# Reshaping a nanobody's interface with gluconokinase

The target was gluconokinase from Pseudomonadota: MGVSGCGKSEIGARLAERLGCRHIEGDAYHSRHNIQKMAAGIPLDDADREDWLERLSEELALARKGGAGLVLSCSALKRKYRDLLRQGDPDVVFVHLSGPRSLIEERMRVRPNHFMPVSLLDSQFRDLQPLDASETGVVMDVGLPPDELVKKVLECIDKT

The starting binder was a nanobody (VHH): QVQLVESGGGLVQAGGSLRLSCAASGNISDFDIMGWYRQTPGSQRELVATILNDGGDYAGNTNYVDSVKGRFTISGDNAKNTVYLQMSSLKPEDTAVYYCNLLQWAGEGGSFYNYWGQGTQVTVSS

In silico complex, binder last:
Amino acid sequence: MGVSGCGKSEIGARLAERLGCRHIEGDAYHSRHNIQKMAAGIPLDDADREDWLERLSEELALARKGGAGLVLSCSALKRKYRDLLRQGDPDVVFVHLSGPRSLIEERMRVRPNHFMPVSLLDSQFRDLQPLDASETGVVMDVGLPPDELVKKVLECIDKT
Amino acid sequence: QVQLVESGGGLVQAGGSLRLSCAASGNISDFDIMGWYRQTPGSQRELVATILNDGGDYAGNTNYVDSVKGRFTISGDNAKNTVYLQMSSLKPEDTAVYYCNLLQWAGEGGSFYNYWGQGTQVTVSS
Repeated sequence: MGVSGCGKSEIGARLAERLGCRHIEGDAYHSRHNIQKMAAGIPLDDADREDWLERLSEELALARKGGAGLVLSCSALKRKYRDLLRQGDPDVVFVHLSGPRSLIEERMRVRPNHFMPVSLLDSQFRDLQPLDASETGVVMDVGLPPDELVKKVLECIDKT
Repeated sequence: QVQLVESGGGLVQAGGSLRLSCAASGNISDFDIMGWYRQTPGSQRELVATILNDGGDYAGNTNYVDSVKGRFTISGDNAKNTVYLQMSSLKPEDTAVYYCNLLQWAGEGGSFYNYWGQGTQVTVSS
């Protein structure tokens, strides 16, 4: 979990490779309506995200039922979004890739041929509710090298 | 990886018409938003027109900058993989380099792939 540009896709893919399981990009599950709204620089509201999160929760439920692991890259910024994902699998572990806004903005600026309206990033930082103490998860510093991040995540989920 | 080639620019007298074309190397039905932008020397690119992909058919919502509304029309032709800008009642202030733009949802990182053409010059003489 985390804001856009925090490395969810890269870390998610590396983690899935190390665990020998599937990796799902949550952003690949957006409706055309959601994509068009974001392209106009208009942040998604909770109603816009509901069907999207239900589809991702179903993927978690299928993976649980099949006994195979799954790594899901999803922003999951609000507690209520994380609660929806937990309906699919109550044993889901959240990994919050956290870092300063300036570092995340720099990473987004240097990505070739990519574009994100600034209003969407502003909205994500406003919406971000950190993992609370009752939630199963870990917070990781995005300033660490990717291989070190993945190693630390694997160590943490082995203890949980 | 997607190439966009603009054509149909040139010199025209005020009150005249031009049709700009943007040929895409891929299927334009695969993109979410198509647009035309323009730029004068020393300025940033400004939006001229956009059209939304409505389920693989570009009969959807259009948006225009106020200065061109009622004079310019954006459209897409899936069979020809081409985006058009029909310009009429041209004014000297419409003189600029016109750029085709396609946005495609990246499916990751909360971002879009952003594709630009090389530009075509439009010059409107008084």

The site combined a largely helical stretch of the target, from Asp27 to Ala40, with a loop running from Arg111 to Met116. Target Ser9 and Glu25 lay nearby. In the starting model, the binder's first two variable loops, CDR1 and CDR2, met the helical stretch, while CDR3 reached across both regions. Residues are numbered sequentially along each chain, not by an antibody convention.

All structures and outcomes were computed rather than measured, with each change judged by how a predicted complex rated at its interface. Each variant was built on, and compared with, the best design so far, called the current lead.

## The CDR loops along the helical stretch

The first variant combined I33S, N53S and G110D, one replacement in each CDR, and its predicted binding was much weaker. In the starting design, binder Ile33 rested against target Ala39, while binder Asn53 and Gly110 made backbone hydrogen bonds to target Gln36 and Asp27, respectively. The variant could not be placed reliably on the target. Serine offers less nonpolar surface than isoleucine, and a new aspartate might have repelled target Asp27, but no single replacement could be blamed.

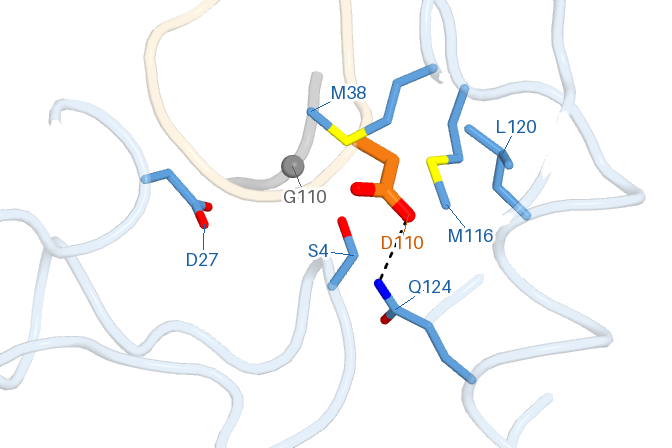
G110D is shown with the old side chain in gray, the new one in orange and target residues, including Ser4, Asp27 and Met116, in blue. Throughout, dashed lines are the polar contacts of just the one model drawn; the description keeps to bonds found in a majority of the models.

T50I, in CDR2, greatly reduced predicted binding. Binder Thr50 had no steady contact with the target in the starting design, and the variant gave no dependable binding geometry. The replacement exchanged a hydroxyl for extra hydrocarbon, but the contacts did not explain why that was so costly here.

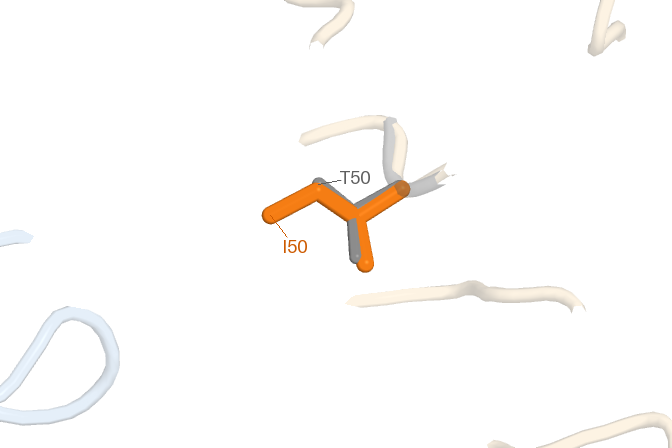
T50I is overlaid on the earlier design's pose, with no target residue near enough to be drawn.

With E108L in CDR3, predicted binding was weaker. Binder Glu108 had hydrogen-bonded to target Ser9 and lain against target Glu25, close to a like charge. Leucine would remove that repulsion, but also the side chain's ability to form hydrogen bonds. The variant's placement was uncertain, so a preference for polarity here was only an inference.

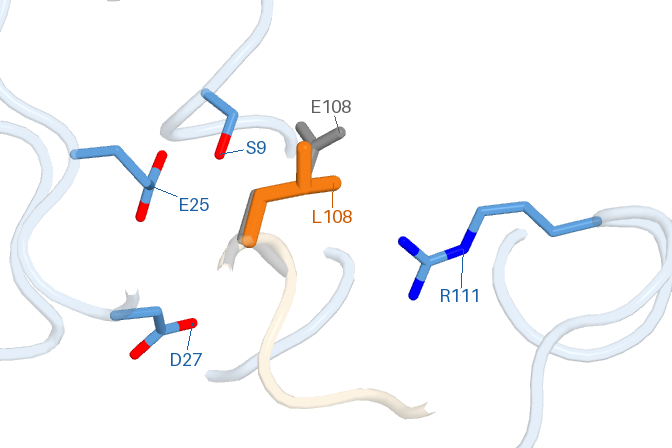
E108L is shown with target Ser9, Glu25, Asp27 and Arg111.

The CDR2 replacement N53Y made predicted binding much weaker. Binder Asn53 had made a backbone hydrogen bond to target Gln36, which tyrosine could in principle have kept. Its bulky ring may have been hard to accommodate, although the modelled complex was too uncertain to show this.

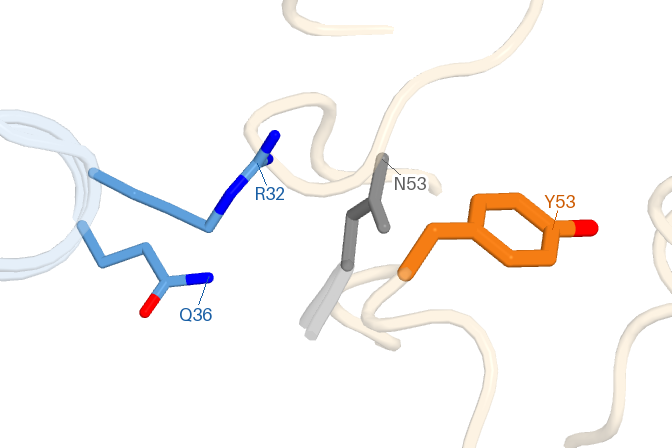
N53Y is overlaid on the earlier design's pose beside target Arg32 and Gln36.

E108I reduced predicted binding sharply. Like leucine, isoleucine could not reproduce the hydrogen bond from binder Glu108 to target Ser9, and again no trustworthy arrangement emerged. Both results suggested that a purely hydrocarbon side chain suited this polar patch poorly, even though it removed a negative charge near target Glu25. The starting design remained the current lead.

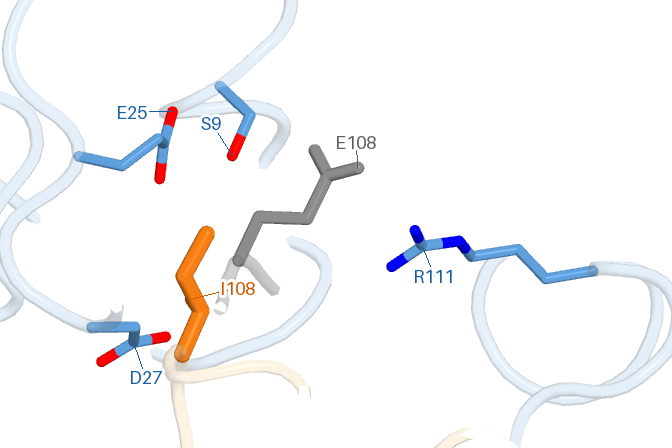
E108I is overlaid on the earlier design's pose among target Ser9, Glu25, Asp27 and Arg111.

## CDR3 beside the acidic patch

The next variant carried G107P, E108K and N114G, all in CDR3, and predicted binding improved. Binder Gly107 had shared a backbone hydrogen bond with target Ala28, whereas proline, which has no amide hydrogen, lay against target Glu25, Asp27 and Ala28. Binder Lys108 stayed against target Ser9, lost the hydrogen bond to it and made a backbone hydrogen bond to target Arg111. Binder Gly114 kept the backbone pairing with target Asn113 but gave up the asparagine's contact with target Phe115.

Contacts also shifted elsewhere. Binder Ile33 reached target Ile35, and framework residues Tyr37 and Leu47 engaged target Ala39 and Ala40. Binder Asp32 left target Ile35, and the backbone bonds from binder Asn53 to target Gln36 and from binder Gly109 to target Asp27 disappeared. Proline may have stiffened the loop, and lysine may have suited the acidic surroundings, but their effects could not be separated from that of the glycine. All three replacements were carried forward in the new current lead.

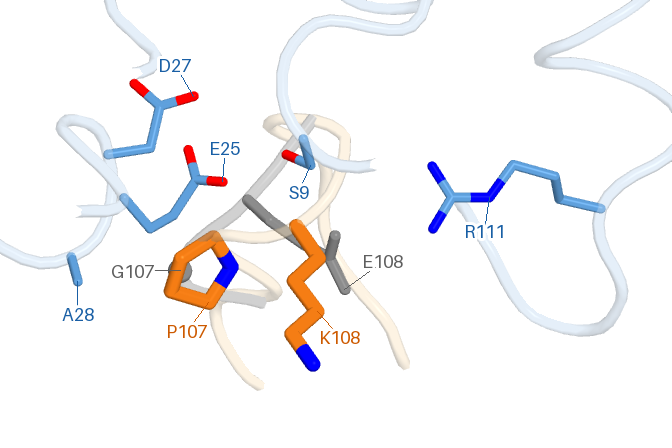
E108K and G107P are shown with target Ser9, Glu25, Asp27, Ala28 and Arg111.

## CDR2 against the helix

T50I was then made on this background, and predicted binding was stronger. In the current lead, binder Thr50 hydrogen-bonded to target Gln36. Isoleucine traded that bond for nonpolar contact with target Ala39 and Ala40, whose methyl groups suit a hydrocarbon neighbor, while binder Asn63 lost its contact with target Gln36.

The same replacement had been very harmful when position 50 had no steady partner. The CDR3 changes had probably brought this face of the nanobody within reach of the helix, which illustrates why a rejected replacement can deserve another test after an interface shifts. T50I joined the current lead.

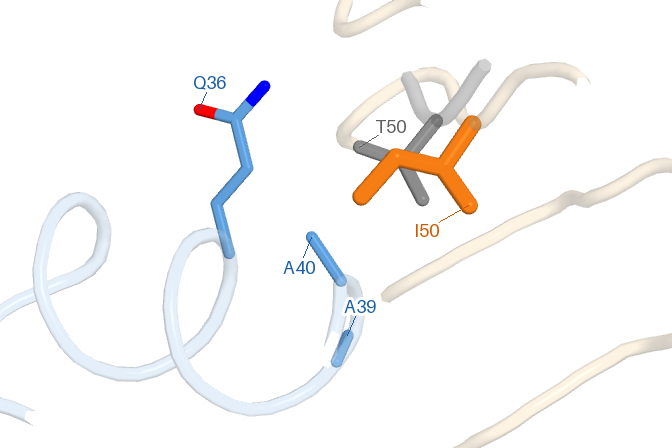
T50I is shown beside target Gln36, Ala39 and Ala40.

N53T left predicted binding essentially unchanged. Binder Asn53 by now made its backbone hydrogen bond to target Arg32, and threonine preserved it, although binder Phe112 lost contact with target Ile35. A backbone interaction could plausibly survive the exchange of one small polar side chain for another. The current lead kept Asn53.

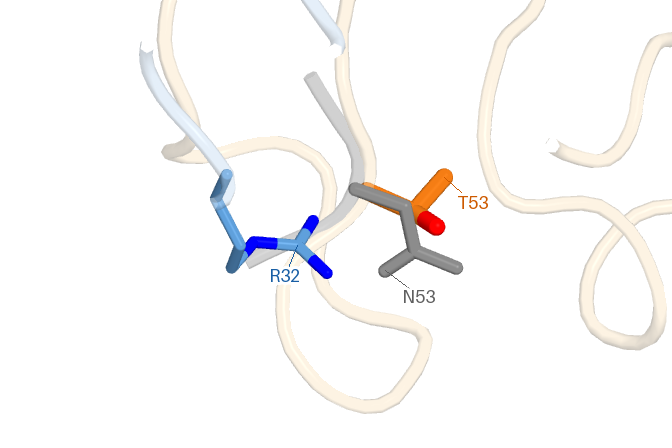
N53T is shown next to target Arg32.

## CDR3 between the helix and the target loop

Predicted binding was reduced by Y115G, at the end of CDR3. Binder Tyr115 had only grazed target Asn113, and glycine made no lasting contact at all. So light a contact hardly explained the loss. The ring may also have supported the base of CDR3, where glycine would have added flexibility.

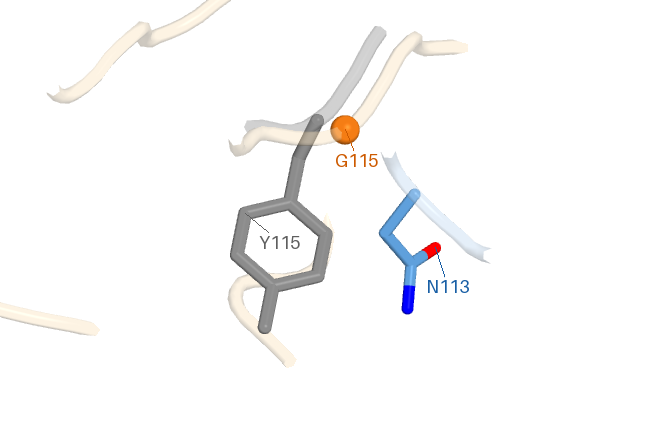
Y115G is shown next to target Asn113.

W105H, also in CDR3, gave much weaker predicted binding. Binder Trp105 had hydrogen-bonded to the backbone of target Asp27 while lying against that residue, Ile35 and Met38. The smaller histidine still met target Asp27 and Ile35 but lost both the hydrogen bond and Met38, and binder Phe112 also parted from target Ile35. New hydrogen bonds from binder Gly109, Gly110 and Tyr113 did not compensate. Tryptophan's combination of a broad ring and a well-placed donor appeared to matter more.

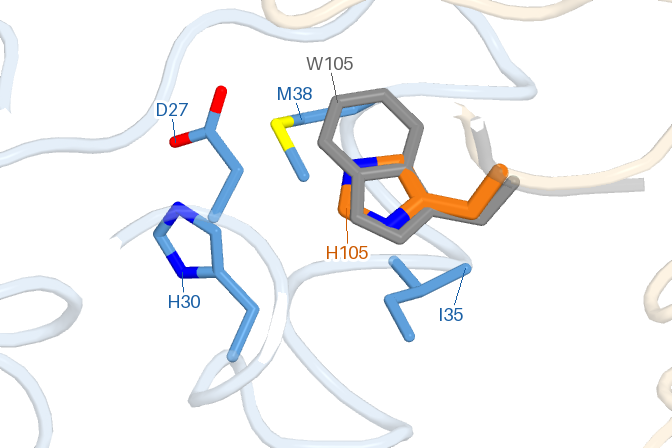
W105H is shown among target Asp27, His30, Ile35 and Met38.

When P107N, S111I and G114L were made together, predicted binding fell steeply. Binder Pro107 had rested on target Asp27 and Ala28, binder Ser111 had brushed the target loop, and binder Gly114 had paired with the backbone of target Asn113. No reliable complex was obtained. The variant removed a rigid residue and added bulk at two small positions, any of which might have disturbed CDR3.

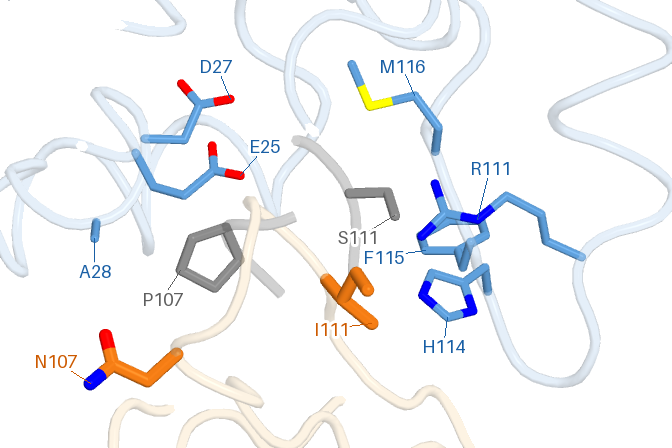
P107N and S111I are overlaid on the earlier design's pose, with target residues including Asp27, Ala28, His114 and Met116.

The CDR3 replacement Y113D improved predicted binding. Binder Tyr113 had lain against target Asn113, whereas aspartate only skimmed target Pro112 and Asn113. Elsewhere, binder Asn63 gained a hydrogen bond to target Gln36 and binder Ser111 settled against target Met116, while binder Gly109 lost a backbone bond to target Ser9. The aspartate's own contacts did not account for the gain, but a smaller, polar residue may have let its neighbors fit better. This variant became the current lead.

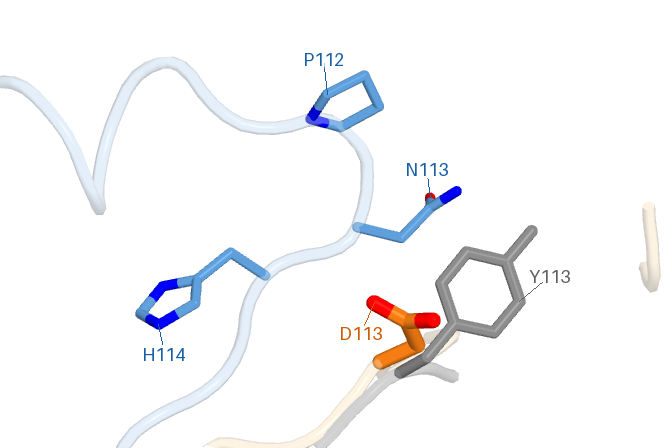
Y113D is shown with target Pro112, Asn113 and His114.

## The base of CDR3

With G114L alone, predicted binding was much weaker. Leucine retained the glycine's backbone bond to target Asn113 and added contact with target Phe115, and binder Asp32, Gly109 and Ser111 also gained contacts. However, binder Leu47 lost target Ala40, and binder Ile50 lost both target Ala39 and Ala40. The added bulk seemed to have tilted the nanobody away from that end of the helix.

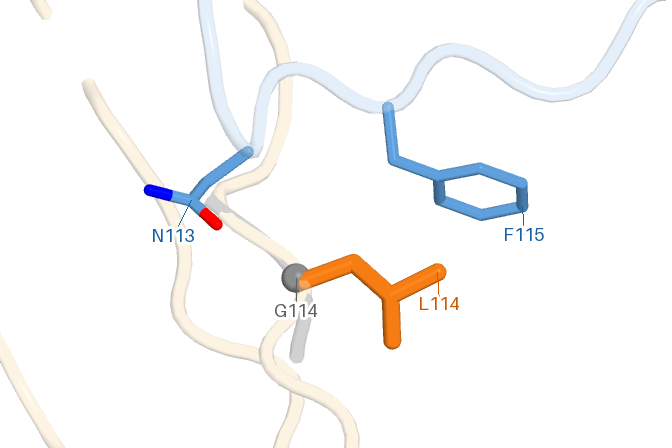
G114L is shown with target Asn113 and Phe115.

G114R also greatly reduced predicted binding. Arginine kept the same backbone bond and reached target Phe115, and despite some gains elsewhere, binder Leu47 and Ile50 again lost the target alanines. Two chemically different side chains had produced the same pattern, which pointed to size rather than charge as the likely problem. The current lead kept Gly114.

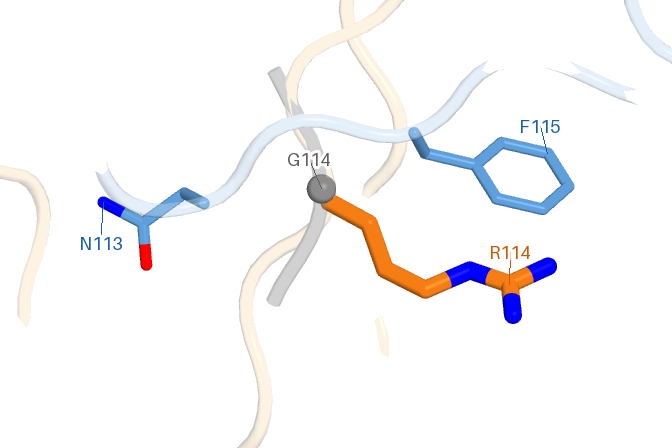
G114R is shown with target Asn113 and Phe115.

At the neighboring position, Y115D led to much weaker predicted binding. Binder Tyr115 sat against target Asn113 in the current lead, but aspartate scarcely reached it. The hydrogen bond from binder Asn63 to target Gln36 was lost, although binder Gly109 gained a backbone bond to target Ser4. Together with Y115G, this suggested that the ring was useful here, even though the same tyrosine-to-aspartate exchange had helped two residues earlier.

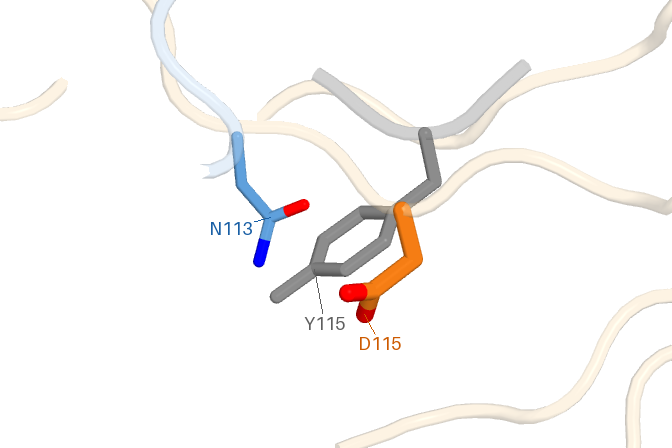
Y115D is shown next to target Asn113.

## The aromatic residues of CDR3 and the loop between them

A variant combining G55Q in CDR2 with W105F and F112L in CDR3 showed greatly reduced predicted binding. Binder Gly55 had no steady partner, but binder Trp105 and Phe112 both covered target Ile35 and Met38, and Phe112 extended to target Ala39 and Phe115. Phenylalanine lacks tryptophan's ring donor, and leucine lacks phenylalanine's flat face. Shrinking both residues was a plausible cause, though the variant's position was unresolved and G55Q could not be excluded.

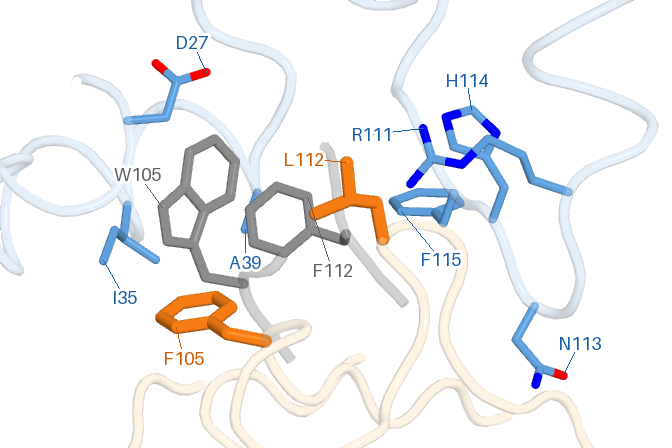
W105F and F112L are overlaid on the earlier design's pose, with target residues including Asp27, Ile35, Ala39 and Phe115.

For W105M, P107D and G109I together, predicted binding was far weaker. Methionine could not supply the side-chain hydrogen bond from binder Trp105 to the backbone of target Asp27, and aspartate put a negative charge where binder Pro107 had met that same acidic residue. Isoleucine added bulk where binder Gly109 had lightly touched target Ser4, Gly5, Ser9 and Arg111. Without a dependable model of the complex, each remained only a possible cause.

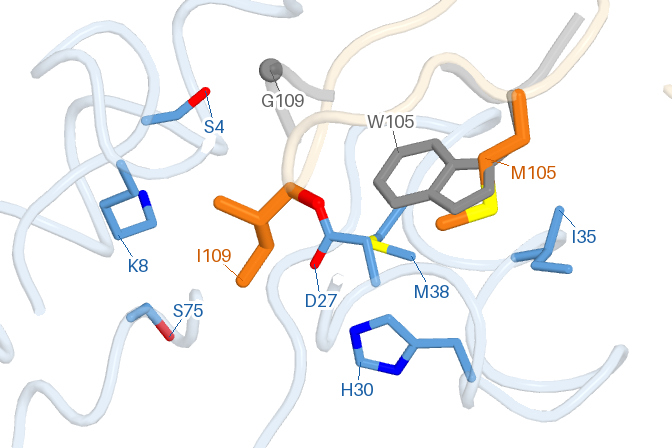
W105M and G109I are shown with target residues including Ser4, Asp27, His30, Ile35 and Met38.

The combination of P107K, K108Q and F112L sharply weakened predicted binding. It removed the proline that had met target Asp27 and Ala28, the positive charge beside target Ser9, and the ring that had bridged the helix and target Phe115. The new contacts could not be established. F112L had now appeared in two much poorer variants, but never alone, so its share of the loss stayed uncertain.

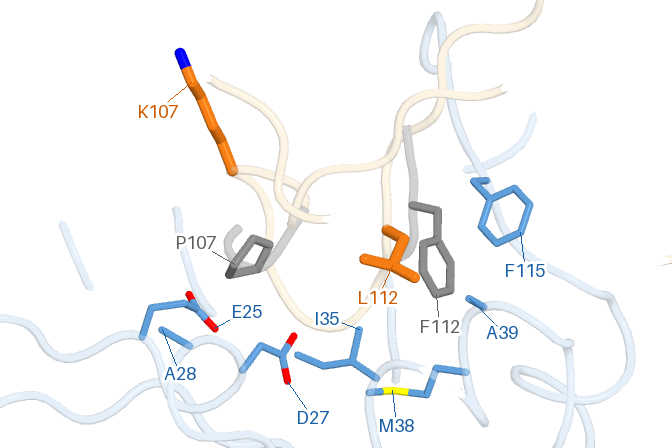
F112L and P107K are shown with target residues including Asp27, Ala28, Ile35, Met38 and Phe115.

## The interface as a whole

The best design overall carried T50I, G107P, E108K, Y113D and N114G, and its predicted binding was much stronger than that of the starting nanobody, with a confidently modelled interface.

Its sequence was: QVQLVESGGGLVQAGGSLRLSCAASGNISDFDIMGWYRQTPGSQRELVAIILNDGGDYAGNTNYVDSVKGRFTISGDNAKNTVYLQMSSLKPEDTAVYYCNLLQWAPKGGSFDGYWGQGTQVTVSS

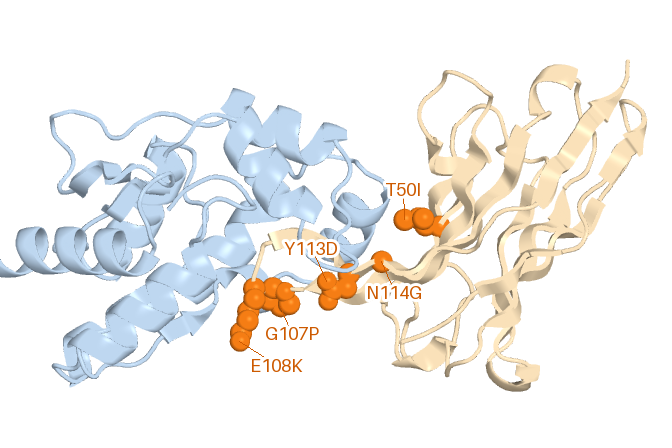
The whole final complex is shown with the target in pale blue, the binder in pale orange and the side chains that differ from the start as orange spheres.

The predictions favored an aromatic center on target Ile35 and Met38. Binder Trp105 supplied a broad ring and a hydrogen bond to the backbone of target Asp27. Binder Phe112 linked the helix to target Phe115, though its importance was inferred only from contacts and combined replacements. Binder Tyr37, Leu103 and Trp116 also gathered around target Phe115.

Around that center, the predictions favored nonpolar contact with target Ala39 and Ala40, supplied by binder Ile33, Leu47 and, once CDR3 had changed, Ile50. Along the target loop, they preferred aspartate to tyrosine at binder position 113, glycine at 114 and tyrosine at 115. Binder Pro107 and Lys108 were favored near the acidic patch as part of a set with Gly114, while position 53 accepted asparagine or threonine.

The changes to avoid, according to the predictions, were shrinking binder Trp105 or Tyr115, placing leucine or isoleucine at binder position 108, and adding bulk at positions 53 or 114. At 114 especially, a new local contact did not appear to repay the loss of packing against the target helix.